# Shaping a minibinder against FabZ

The starting design is a 63-residue minibinder that lays five strands and their loops against FabZ, a 3-hydroxyacyl-[acyl-carrier-protein] dehydratase from Gammaproteobacteria.

Target sequence: MIEHTEILPILPQRYPFLLVDRVLEVVPGEYCVAVKNITANEPQFTGHFPGNPIFPGMMLLEAMAQTAGVLAVKTRSEGLRERTAAVFVGVDNVRFRRPAIPGDQIIMRAELVTTKRNIWKFRCEAKIDGVLAAEAEILLTEKNL

Starting design: SNKLILLAAFRYAEDIYIWIFEDDKGRIVTVMYDRYLKRIIIMVARRDGGDYVAPVKIIYLNN

Folding the sequences together gives this model.
């Protein structure tokens, strides 16, 4: 388990765009399982949508990508390189199966499919109450900040 | 499709801006401008039965 303050040196994102609250399990080279709790006090709900808060699909996709980013950092044989981050290069087969709303706990799972040079491919899922809410194939690369 | 109807626009964070549109085919277009990583992410969600399928395009900006 990785507590939230321990995620800060792993991922470059910060409040309010850091969407991984906690890592439940990481097996380097295989998978990462992480948590995002959706609360009523999040900035996107000022606009998405007044009187009907729904966690945006774009943010859910980002949460899955950040989970994959944790796995990528933990899988590196050299550990964390100074001023590097895993960033999107591609996203395929994105599907949203149910809305996520305040009070939901999202469990994200990123599974490493393959690596080639600096390109990392992941199969990602997000579940709420054990039910699949979203899935995507995500490609990340390492980028110097 | 030659018309987009703005559904929402907001500053998510100091460096993150989000716009959400509906096009004339009922697709939901989300645009995120990420000033920190200098990129635009565009997601176009359409209904597919009870689900949404959502192709994504990522554009990195030169500056």
């Amino acid at each position: 388990m990785i507590e939230h303050t321990e995620i800060l040196p792993i991922l470059p994102q910060r409040y309010p765009f850091l969407l991984v609250d906690r890592v439940l399990e990481v097996v380097p080279g295989e998978y990462c399982v992480a948590v995002k709790n959706i609360t009523a006090n999040e900035p996107q709900f000022t606009g998405h949508f007044p009187g009907n808060p729904i966690f945006p699909g774009m943010m859910l996709l980002e949460a899955m990508a950040q989970t994959a980013g944790v796995l990528a950092v933990k899988t590196r044989s050299e550990g964390l390189r100074e001023r590097t981050a895993a960033v999107f290069v591609g996203v395929d087969n994105v599907r949203f199966r149910r809305p996520a709303i305040p009070g939901d706990q999202i469990i994200m799972r990123a599974e490493l499919v393959t690596t080639k040079r600096n390109i990392w491919k992941f199969r990602c899922e997000a579940k709420i109450d054990g039910v699949l809410a979203a899935e995507a194939e995500i490609l990340l690369t390492e980028k110097n900040l | 499709s030659n018309k987009l109807i703005l559904l929402a626009a907001f500053r998510y964070a100091e460096d993150i801006y989000i716009w959400i549109f509906e096009d004339d085919k009922g697709r939901i277009v989300t645009v995120m401008y990420d000033r920190y990583l200098k990129r635009i992410i565009i997601m176009v969600a359409r209904r597919d039965g009870g689900d949404y399928v959502a192709p994504v395009k990522i554009i990195y900006l030169n500056n």

Mostly nonpolar binder side chains cover target F17, M58, F88 and F96. Binder Y52 and A54 form backbone hydrogen bonds with target F96 and V94, while nearby aspartates pair with target R95 and R97.

Nothing here is measured in a lab: structures are predicted, and each outcome rests on a computed score. Each step makes replacements in the parent, the best design so far.

## Step 1

Problem: What does I16→F do in strand 2?

Solution: It brings a large predicted loss. I16 rests against target F17, and the variant cannot be placed reliably. The aromatic ring may be too bulky here.

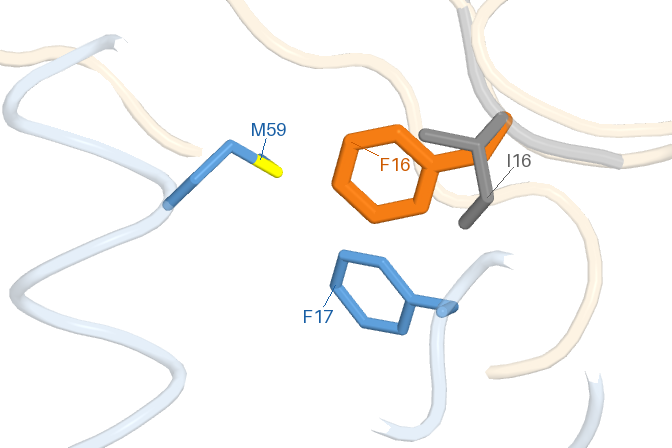
I16→F overlaid on the parent's pose, with the old side chain gray, the new one orange, and target F17 and M59 blue. Throughout, dashed lines are the polar contacts of just the one model drawn; the text follows the consensus of the predictions, so the two can differ.

## Step 2

Problem: How does M32→F/A54→Q, in strand 3 and a loop, fare?

Solution: Computed binding goes down sharply. M32 contacts target F17 and M58, and A54 nestles against target V94 and F96. No dependable arrangement emerges; either larger side chain could cause crowding.

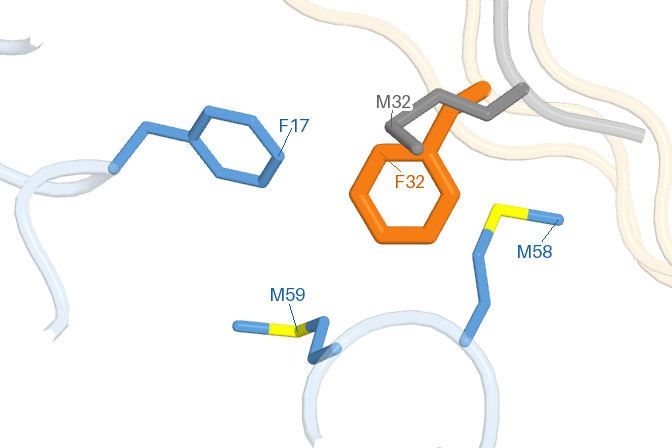
M32→F with target F17, M58 and M59.

## Step 3

Problem: What follows from V56→L in strand 5?

Solution: The variant is inferior by the score. V56 touches target V91, and with leucine the binder's placement becomes uncertain. Both are nonpolar, so size or shape probably matters.

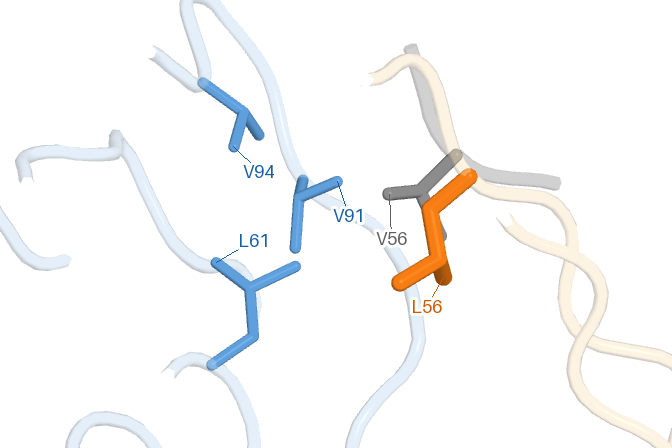
V56→L with target L61, V91 and V94.

## Step 4

Problem: Does I41→R in strand 4 help or hurt?

Solution: It is expected to hurt badly. I41 lies against target M58 and F88, and the variant has no convincing fit. A long, charged side chain likely suits these nonpolar neighbours poorly.

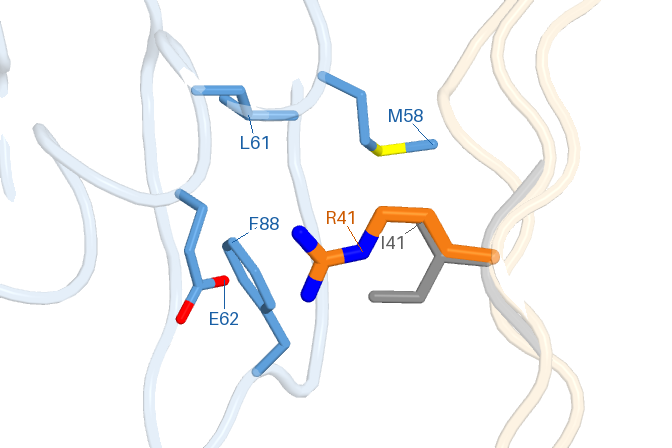
I41→R overlaid on the parent's pose, with target M58, L61, E62 and F88.

## Step 5

Problem: How does I58→E in strand 5 compare with the parent?

Solution: It comes out far behind in the prediction. I58 leans on target F88, whose ring presumably offers little to a negative charge. The variant's position is unresolved.

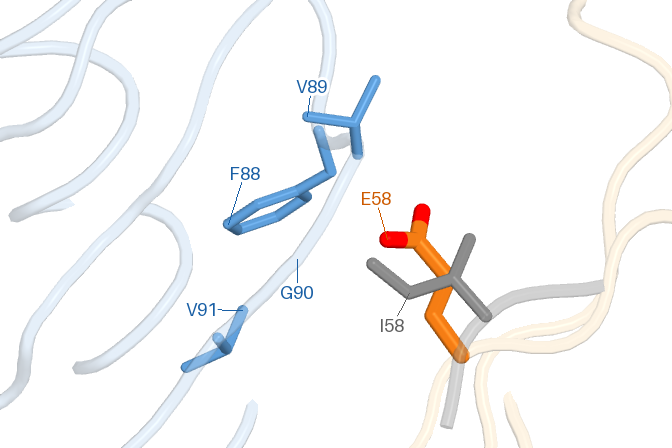
I58→E overlaid on the parent's pose, with target F88, V89, G90 and V91.

## Step 6

Problem: What is the effect of M43→R in strand 4?

Solution: The predicted loss is large. M43 fits among target G57, M58 and F96, whereas arginine yields no reliable complex. Burying a charge there is probably costly.

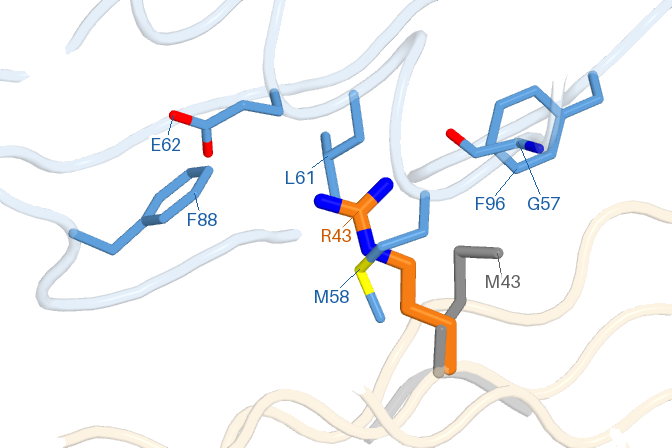
M43→R overlaid on the parent's pose, with target G57, M58, L61 and F96.

## Step 7

Problem: What happens with the loop replacement D51→R?

Solution: Computed binding goes down. D51 forms salt bridges with target R95 and R97. Arginine still touches both but puts like charges together, so repulsion is the likely cause. Binder D48 also loses its bridge to R95, while I58 gains contact with target V89.

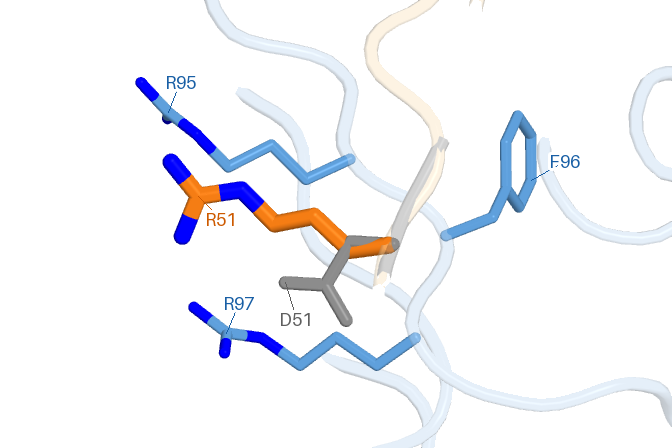
D51→R with target R95, F96 and R97.

## Step 8

Problem: How does M43→Q in strand 4 fare?

Solution: It is far inferior by the score, with no trustworthy placement. Glutamine is uncharged and near methionine in size, suggesting that polarity itself is unwelcome beside target G57, M58 and F96.

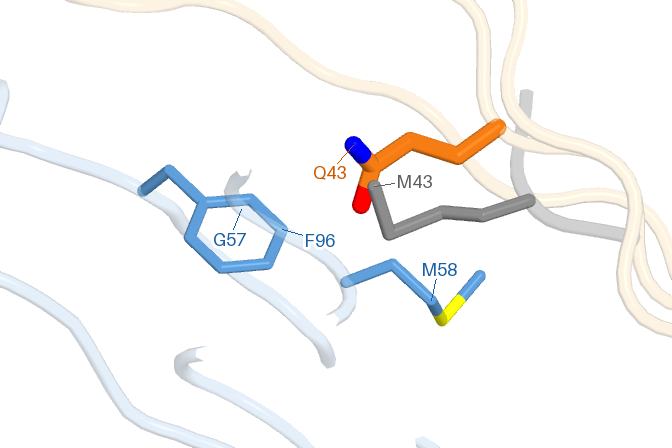
M43→Q with target G57, M58 and F96.

## Step 9

Problem: What does M43→I do at the same position?

Solution: It comes out behind in the prediction. Isoleucine keeps target M58 but loses G57 and F96, apparently lacking methionine's reach. Elsewhere, binder L37 leaves target V87, and binder I58 meets target V89.

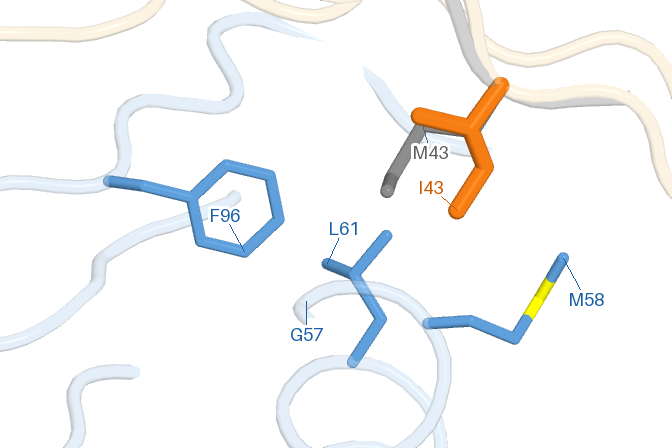
M43→I with target G57, M58, L61 and F96.

## Step 10

Problem: What follows from I20→R in strand 2?

Solution: Computed binding falls steeply. I20 sits against target H48, and the variant cannot be positioned with confidence. Arginine may be too long or too polar for that spot.

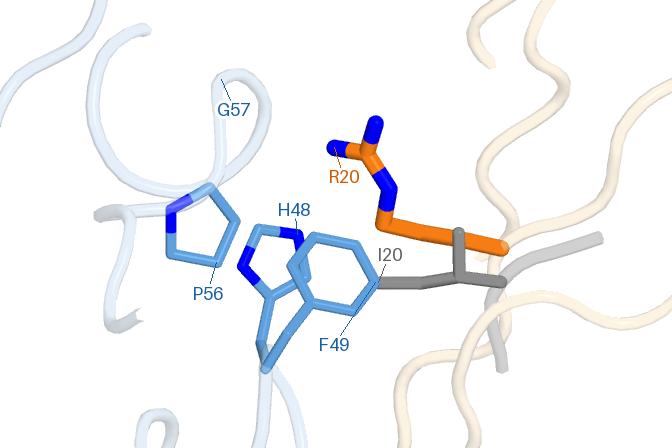
I20→R with target H48, F49, P56 and G57.

## Step 11

Problem: Does the loop replacement Y36→R help or hurt?

Solution: It is expected to help, and the variant becomes the parent. Y36 only grazes target L145, and R36 has no lasting partner. Binder I58 gains target G90, while binder L37 loses target V87 and binder R39 loses its salt bridge to target E62. These contacts do not explain the gain.

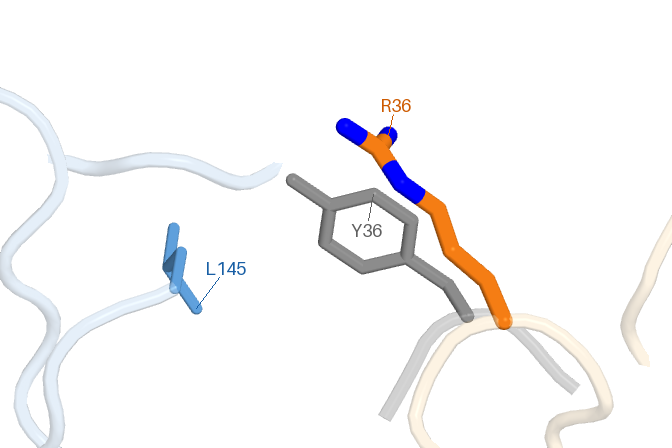
Y36→R with target L145.

## Step 12

Problem: What is the effect of R39→P in strand 4?

Solution: A large predicted loss follows. R39 now only brushes target F17, E62 and F88, yet proline leaves the complex uncertain. Lacking a backbone amide hydrogen, it may disrupt the strand.

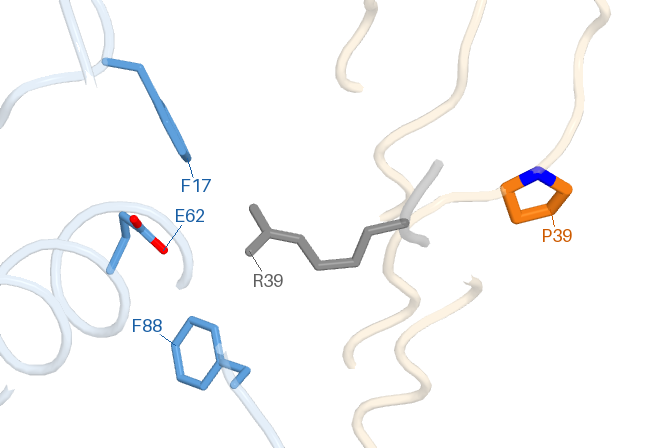
R39→P overlaid on the parent's pose, with target F17, E62 and F88.

## Step 13

Problem: How does A8→T in strand 1 compare with the parent?

Solution: It is superior by the score and is carried forward. Alanine scarcely reaches target G47 and F49. Threonine presses against both and hydrogen-bonds to the G47 backbone, which plausibly explains the gain.

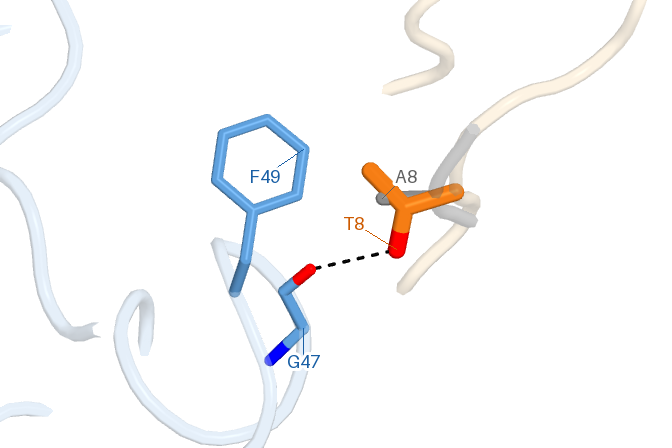
A8→T with target G47 and F49.

## Step 14

Problem: What happens with D51→S/V56→S, in a loop and strand 5?

Solution: Computed binding drops greatly, and no clear placement remains. Serine lacks both D51's charge for target R95 and R97 and V56's nonpolar surface for target V91. Either change, or both, could be responsible.

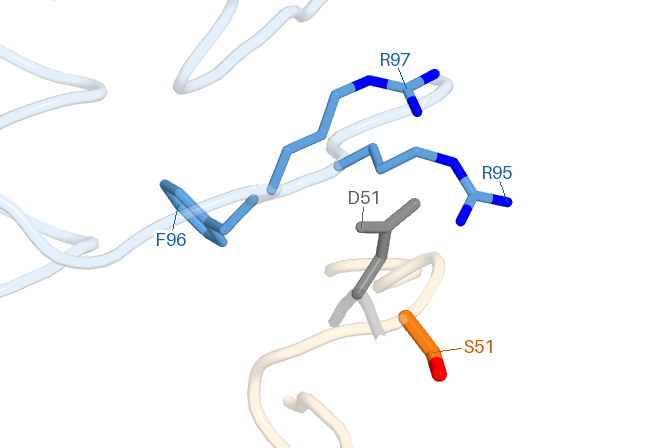
D51→S overlaid on the parent's pose, with target R95, F96 and R97.

## Step 15

Problem: How does F10→Q/I41→S, in strands 1 and 4, fare?

Solution: The pair comes out ahead in the prediction, and both are kept. F10 lies on target Q44, G47 and H48; glutamine instead hydrogen-bonds to the backbone of target P43. S41 keeps target M58 but gives up F88, which binder R39 now contacts.

Binder Y12 gains a hydrogen bond to target Q44, and binder I28 meets target F49. Binder T8 loses its G47 hydrogen bond and F49 contact, and binder D48 its bridge to target R95. The new polar bonds may outweigh these losses, but neither replacement can be credited alone.

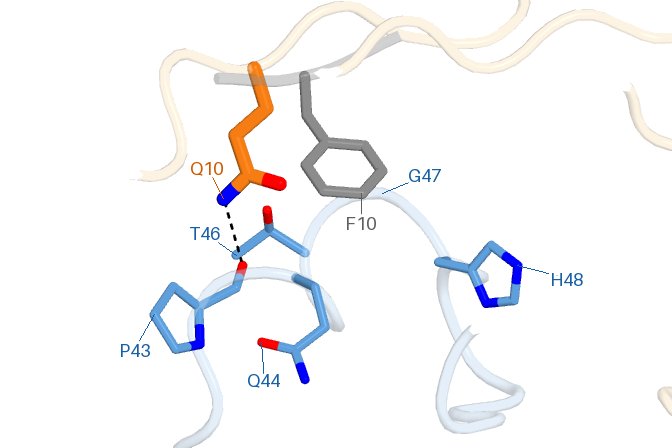
F10→Q with target P43, Q44, G47 and H48.

## Step 16

Problem: What does Y60→V do in strand 5?

Solution: It is expected to hurt severely. Y60 hydrogen-bonds to the backbone of target F88, which valine's short, nonpolar side chain cannot do. The variant has no settled fit, suggesting that tyrosine anchors this strand.

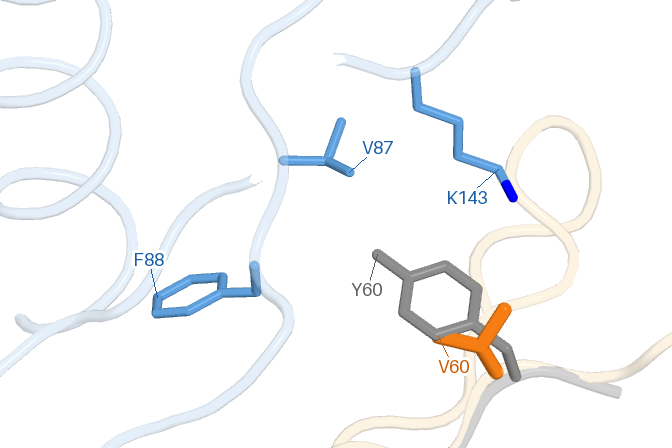
Y60→V overlaid on the parent's pose, with target V87, F88 and K143.

## What this target wants

The best design carries A8→T/F10→Q/Y36→R/I41→S. It is far superior to the start by the score, and its interface is predicted with confidence.

Final design: SNKLILLTAQRYAEDIYIWIFEDDKGRIVTVMYDRRLKRISIMVARRDGGDYVAPVKIIYLNN

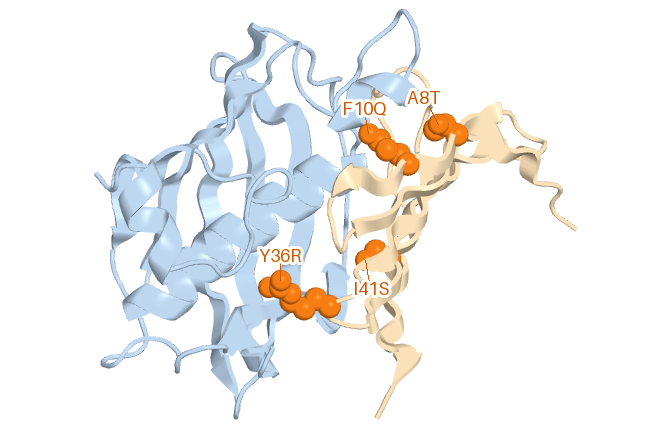
The final complex, with the target pale blue, the binder pale orange and side chains that differ from the start as orange spheres.

The predictions favor a closely fitted nonpolar core: binder I16 and M32 on target F17, I20 on target H48, V56 on target V91 and I58 on target F88. At binder position 43, they favor flexible methionine, which reaches target G57, M58, L61 and F96.

Around that core, they favor an acidic residue at 51 facing target R95 and R97, and tyrosine at 60. The best design also keeps backbone pairing through 52 and 54, hydrogen bonds from Q10 and Y12, and threonine at 8. Position 41 accepts small, polar serine, at least alongside Q10, and arginine is favored at 36 for no evident reason.

The predictions argue against extra bulk at 16 or 56, arginine at 20, 41 or 51, glutamate at 58, proline at 39, and polar or shorter side chains at 43.